# Fitting a nanobody to an acylphosphatase

The surface to be covered lies on an acylphosphatase from Oligoflexus, where two helical stretches and a short loop place hydrophobic side chains beside charged ones. The binder is a nanobody of 115 residues.

Target sequence: MGKVAKRYYFKGRVQGVGFRYHTHSIAAAFPVQGFVQNLPDGRVEMHAEGEEEVLAALVEAIQDRFTGYIHSYEVQDVTALQLKGFEIRR

Starting nanobody: QVQLVESGGGLVQAGGSLRLSCAASGFTFSIYDFAWYRQAPGKEREWVAAILAFGGNKKYADSVKGRFTISRDNAKNTVYLQMNSLKPEDTAVYYCYVALEGEYWGQGTQVTVSA

The predicted pose of the binder on its target:
Amino acid sequence: MGKVAKRYYFKGRVQGVGFRYHTHSIAAAFPVQGFVQNLPDGRVEMHAEGEEEVLAALVEAIQDRFTGYIHSYEVQDVTALQLKGFEIRR
Amino acid sequence: QVQLVESGGGLVQAGGSLRLSCAASGFTFSIYDFAWYRQAPGKEREWVAAILAFGGNKKYADSVKGRFTISRDNAKNTVYLQMNSLKPEDTAVYYCYVALEGEYWGQGTQVTVSA
């Protein structure tokens, strides 16, 4: 199963702009599971599980969609939660 | 009613080419991302390629990079998969996929690549 889990933290003008909604829609085109949610500090957190090349493609697609909104992001390797589906968390 | 209809499959010898089409209807085609998946006998369905609506970005599985090209024609509401340098390992039913408020799949088109 070449499946990995990663946690992404997006910084910039990423809250209040439909970021979670569009990220959810983009993720639907890829075989990934996870969630996306706003953090109190103004960042958006995304947990994603899938093959590494698929996760890279997902993140690139998100960056392309939000050109000019994402200033930076951090990524951490994490333990898989074995989630079903990809959801918006509040 | 949302419909995705794949066509263009067939029997081809290794090294050959095929062009698959996915005709979409029942929704506003131009604003949604599409993907191609495939499923070989006895295997799980696997992702092959995706094409994004905004920016037109294309993503490919490593197994098909350099050989397959995904494209879309918004005027014809159609997504294409150009498959070149086909190998027996590419034998599968190919499915078009779009995620709207739910997941929608076509019925599939069979591609068979003989040695």

All structures and effects on binding here are computed, not measured. Residues are numbered sequentially along each chain, not by an antibody convention.

At the start, framework residue W47 rests on target F30, P31 and V54. CDR2 lies along the target helix bearing E60, D64 and R65, while CDR3 meets target A28. Each round makes replacements in the template, the best design so far.

## Round 1

With D33F in CDR1 and N57H in CDR2, the modelled interface deteriorates sharply. D33 only grazes target I26 and A29, whereas N57 hydrogen-bonds to target D64. The rings may crowd these sites, but the variant has no reliable pose in which to check. The template stays.

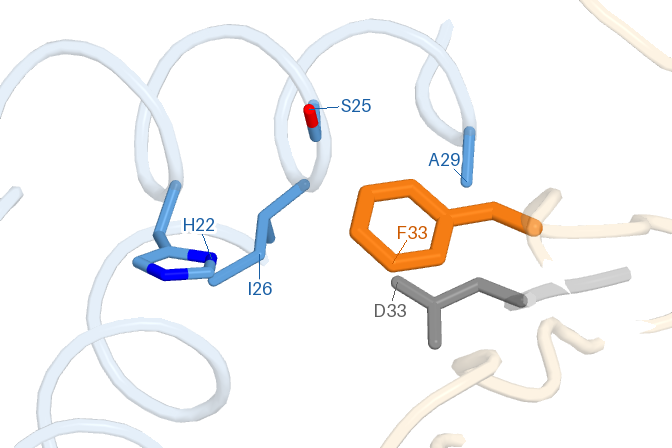
D33F near target H22, S25, I26 and A29, with the old side chain gray, the new one orange and target residues blue. The close-ups each come from a single predicted structure, whose polar contacts are dashed; a bond that most other predictions lack is treated as absent in the text.

## Round 2

The CDR2 replacements L52M and N57V are predicted to improve binding, and the variant becomes the template. L52 lies against target A61, while the flexible M52 reaches target F30. V57 still touches target D64 but cannot hydrogen-bond to it. Better hydrophobic packing may outweigh the lost bond, though neither replacement is tested alone.

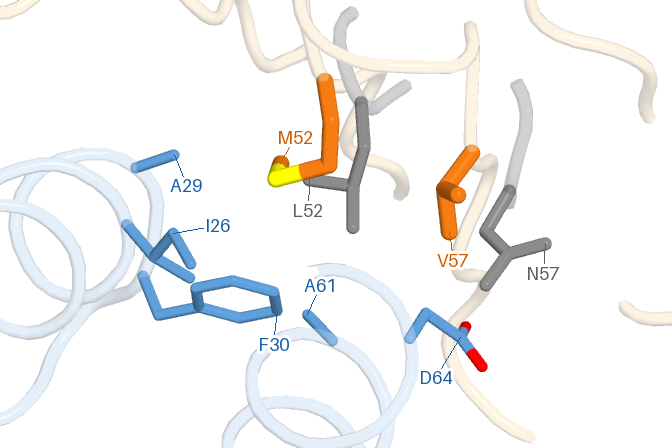
L52M and N57V among target I26, A29, F30, A61 and D64.

## Round 3

Combining D33L in CDR1 with K59W in CDR2 greatly reduces predicted binding, so neither is kept. K59 suits its site: it lies against target F30, A57 and A61, and its charged tip pairs with target E60 and D64. Tryptophan cannot form those salt bridges, and leucine removes the polar group at binder position 33. No dependable pose emerges.

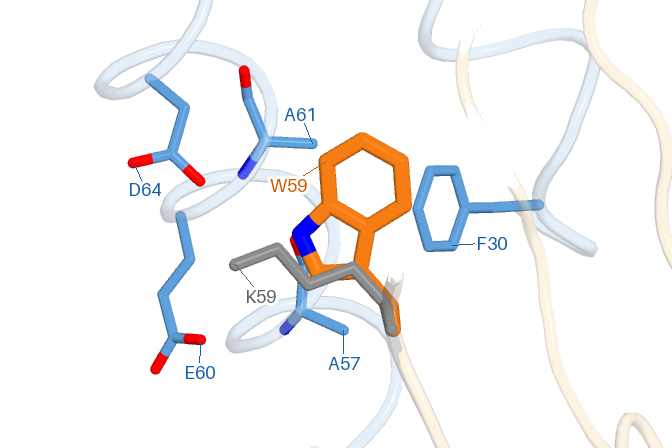
K59W laid onto the earlier design's pose, beside target F30, A57, E60, A61 and D64.

## Round 4

Predicted affinity falls steeply with F54Y in CDR2 and Y97P in CDR3, and the template stands. F54 leans on target R65, and Y97 hydrogen-bonds to the backbone of target A28. Proline cannot supply that bond and may distort the loop. With the pose uncertain, the effect of the added hydroxyl on Y54 is unknown.

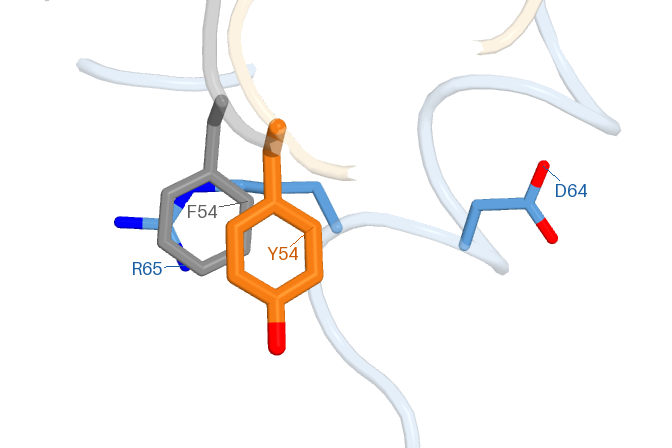
F54Y beside target D64 and R65.

## Round 5

K59W, now paired with Y97L, is predicted to impair binding and is not retained. W59 still covers target F30, A57 and E60, but the salt bridges are gone. L97 merely brushes target A28 instead of bonding to it. New contacts, including a salt bridge from binder D33 to target R65, apparently do not offset these losses and the reduced packing by binder W47, A50 and V57.

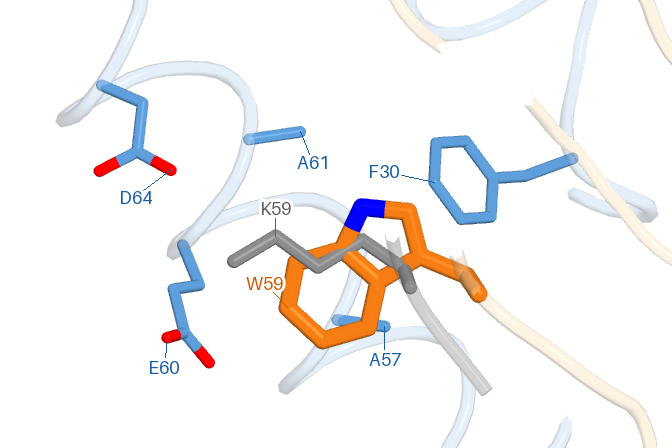
K59W against target F30, A57, E60, A61 and D64.

## Round 6

V57Y and Y97M make the modelled interface much worse, leaving the template in place. A large ring replaces the compact valine beside target D64, and methionine lacks the hydroxyl for bonding to target A28. Either could be responsible, since the variant cannot be placed with confidence.

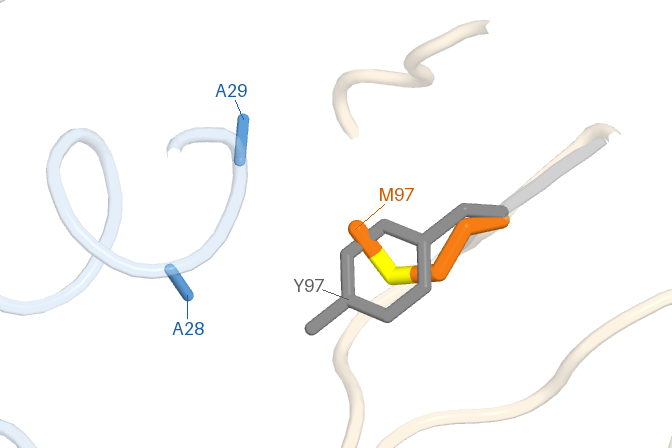
Y97M laid onto the earlier design's pose, near target A28 and A29.

## Round 7

With A53N in CDR2 and A99Y in CDR3, predicted affinity rises, and both enter the template. Binder position 53 makes no stable target contact before or after. Y99 rests on target A28, as the alanine did. Its ring may cover that small side chain more fully, but the contacts alone do not explain the gain.

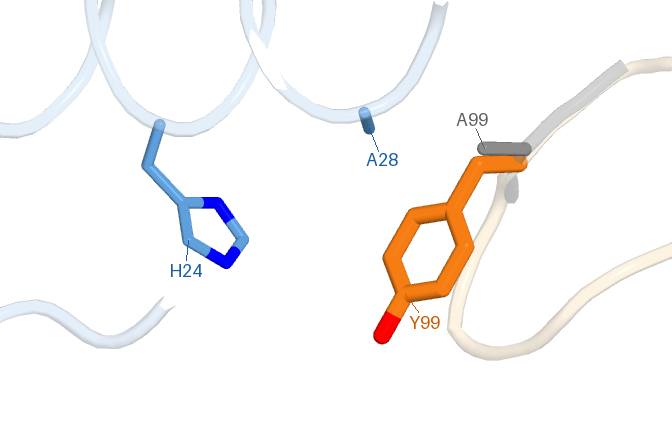
A99Y beside target H24 and A28.

## Round 8

F54V with Y97T is predicted to impair binding severely, and both are discarded. Valine offers target R65 less surface than phenylalanine does. Threonine has a hydroxyl, but probably too little reach to bond to target A28 as tyrosine does. There is no trustworthy pose to confirm either inference.

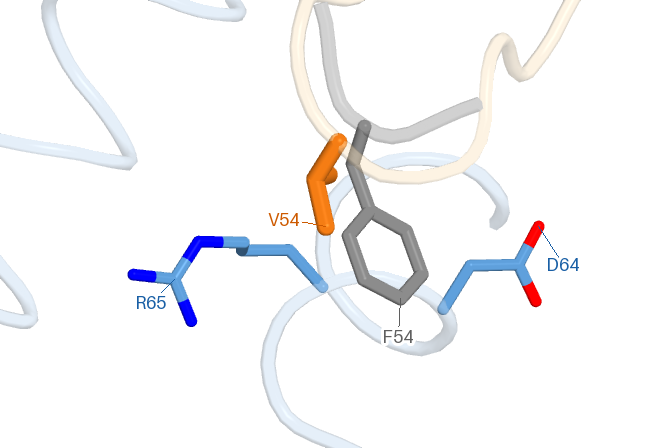
F54V near target D64 and R65.

## Round 9

After V57M and Y97N, predicted binding is far weaker, so the template is unchanged. Methionine lengthens the side chain facing target D64. Asparagine can donate a hydrogen bond but may stop short of the backbone of target A28. How this variant would sit remains unresolved.

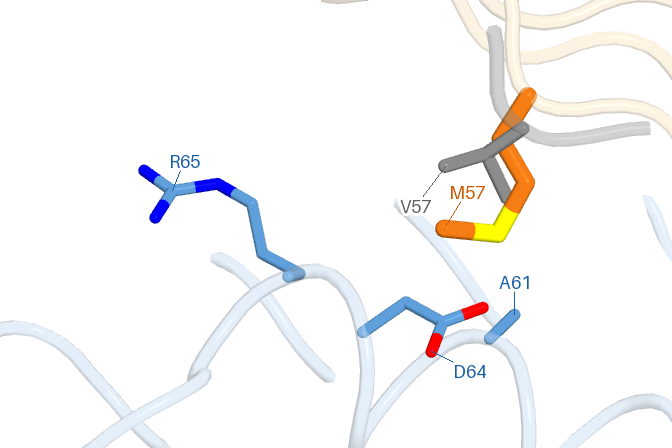
V57M near target A61, D64 and R65.

## Round 10

The pair D33E and F54W brings a large fall in predicted affinity and is dropped. Both preserve chemical character while adding size, one near target S25, I26 and A29, the other against target R65. Space may be limited, although no convincing pose is available to show a clash.

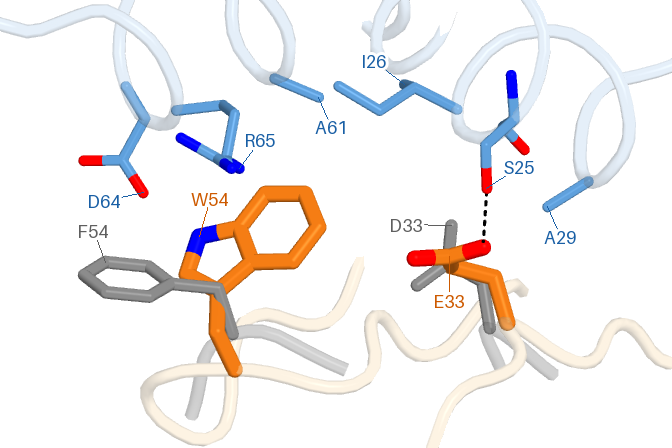
F54W and D33E among target S25, I26, A29, A61, D64 and R65.

## Round 11

Under F54P and K59I, the modelled interface deteriorates markedly, and the template is retained. P54 loses steady contact with the target. I59 keeps the packing on target F30 and A57 but gives up the salt bridges to target E60 and D64. Binder W47 and Y37 also lose packing, which new contacts elsewhere seem unable to replace.

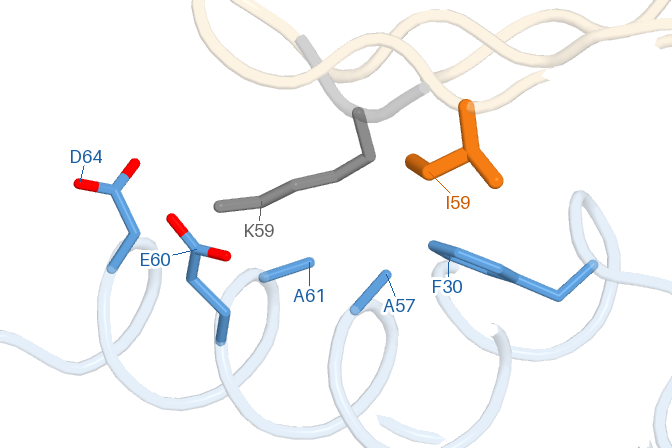
K59I beside target F30, A57, E60, A61 and D64.

## Round 12

Predicted binding is improved by D33N and V57S, which are carried forward. Where D33 scarcely meets the target, the neutral N33 hydrogen-bonds to both the side chain and the backbone of target S25. An amide can donate to a backbone carbonyl, which a charged aspartate cannot. S57 restores a hydrogen bond to target D64 while staying small, and binder M52 gains contact with target A61. Both replacements may contribute.

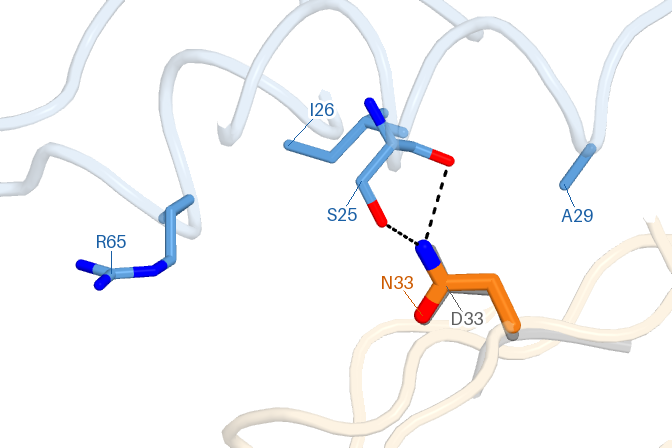
D33N among target S25, I26, A29 and R65.

## Round 13

F54T and S57N sharply lower predicted affinity and are set aside. In this template F54 spans target I26, D64 and R65, whereas T54 holds no steady contact. N57 bonds to the backbone of target A61 instead of to D64, and binder M52 loses target A61. Since the starting design accommodates N57, the missing ring is the likelier cause.

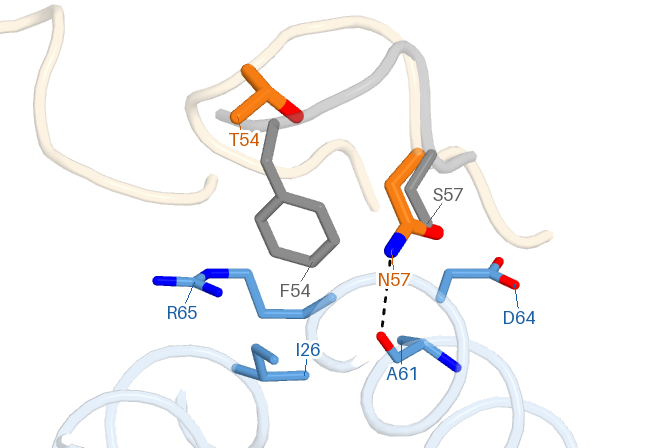
S57N and F54T near target I26, A61, D64 and R65.

## Round 14

With A50S and S57H, both in CDR2, predicted binding is greatly reduced, and the template stays. S50 trades alanine's packing on target F30 for a hydrogen bond to the backbone of target A29, while binder W47 loses its own bond to that backbone. H57 still bonds to target D64 and also touches target E60. The new hydroxyl may displace a better partner, or the histidine may be too bulky.

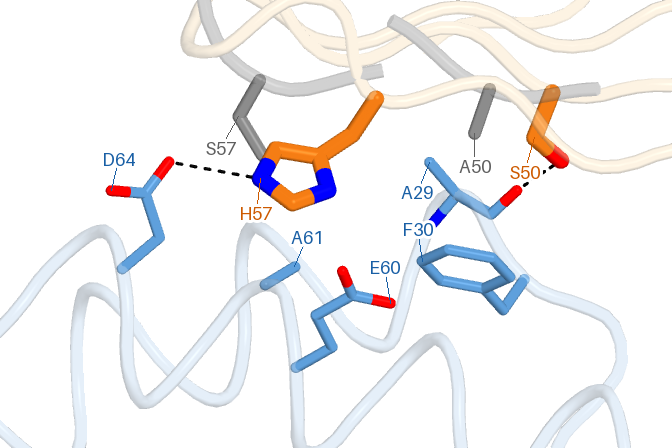
S57H and A50S among target A29, F30, E60, A61 and D64.

## Round 15

N33V and Y99F cause a large deterioration in the modelled interface, and neither is adopted. V33 touches target I26 and A29 but forfeits the hydrogen bonding to target S25. F99 keeps contact with target A28 and adds target H24, while binder F54 loses target I26 and D64. The added hydrophobic contact seems a poor substitute for the polar bonding.

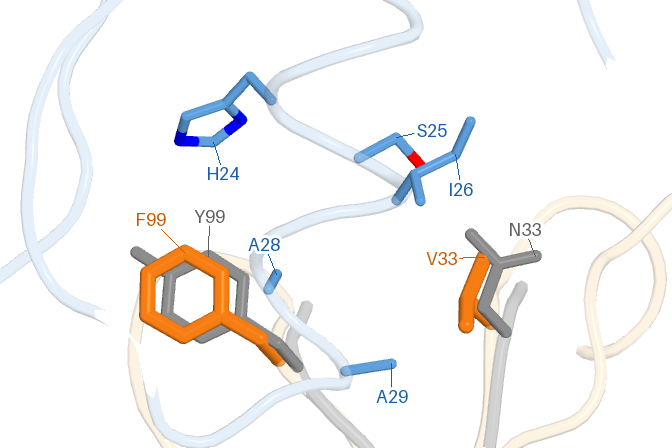
N33V and Y99F near target H24, S25, I26, A28 and A29.

## Round 16

F34Q in CDR1 and K59E in CDR2 are predicted to impair binding heavily, so the template stands. Glutamate puts a negative charge where lysine pairs with target E60 and D64, making repulsion likely. F34 hardly reaches target A29, so glutamine may instead disturb the nanobody's own packing. The variant finds no reliable pose.

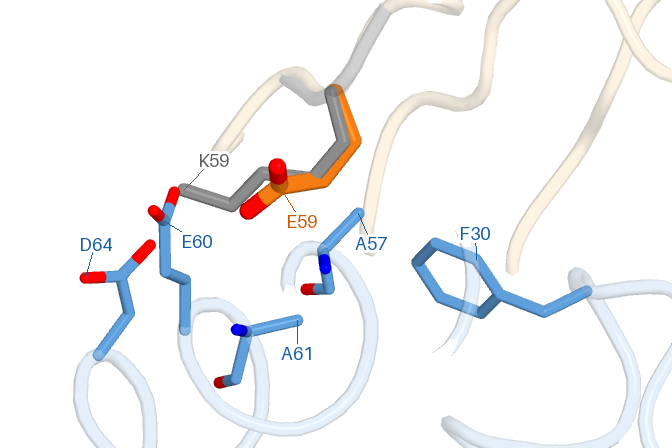
K59E laid onto the earlier design's pose, beside target F30, A57, E60, A61 and D64.

## The resulting design

The best design comes from round 12 and carries D33N, L52M, A53N, N57S and A99Y relative to the start. Its interface is modelled with confidence, and its predicted binding is far better than that of the starting nanobody.

Final nanobody: QVQLVESGGGLVQAGGSLRLSCAASGFTFSIYNFAWYRQAPGKEREWVAAIMNFGGSKKYADSVKGRFTISRDNAKNTVYLQMNSLKPEDTAVYYCYVYLEGEYWGQGTQVTVSA

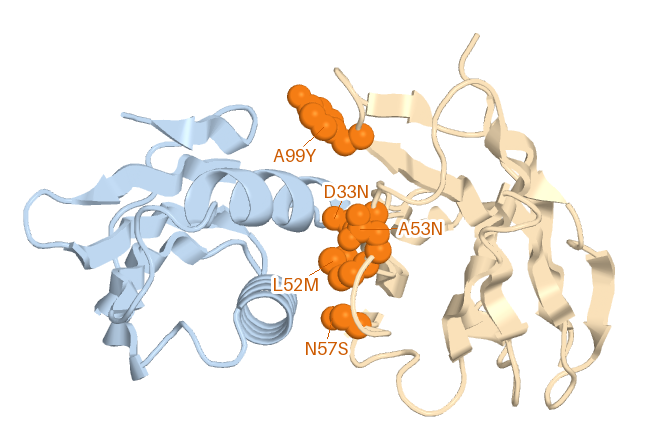
The final complex, with the target pale blue, the binder pale orange and side chains that differ from the start as orange spheres.

## What this target wants from a binder

Because the replacements come in pairs, preferences at single positions are inferences. The predictions favor a hydrophobic center, with binder Y37, W47, A50 and M52 covering the patch formed by target I26, F30, P31, V54 and A61.

Around that center, they favor closely matched polar groups on the binder. Position 33 suits a small neutral amide for target S25, and position 57 a compact side chain such as serine for target D64. K59 supplies both packing and a positive charge for target E60 and D64. Y97 provides a far-reaching hydroxyl for the backbone of target A28, while Y99 covers that residue's side chain. F54 lays a ring against target I26, D64 and R65.

Every variant that replaces binder F54, K59 or Y97 has reduced predicted binding. The predictions also argue against hydrophobic residues or glutamate at binder position 33, bulky residues at 57 and, more tentatively, a polar group at 50.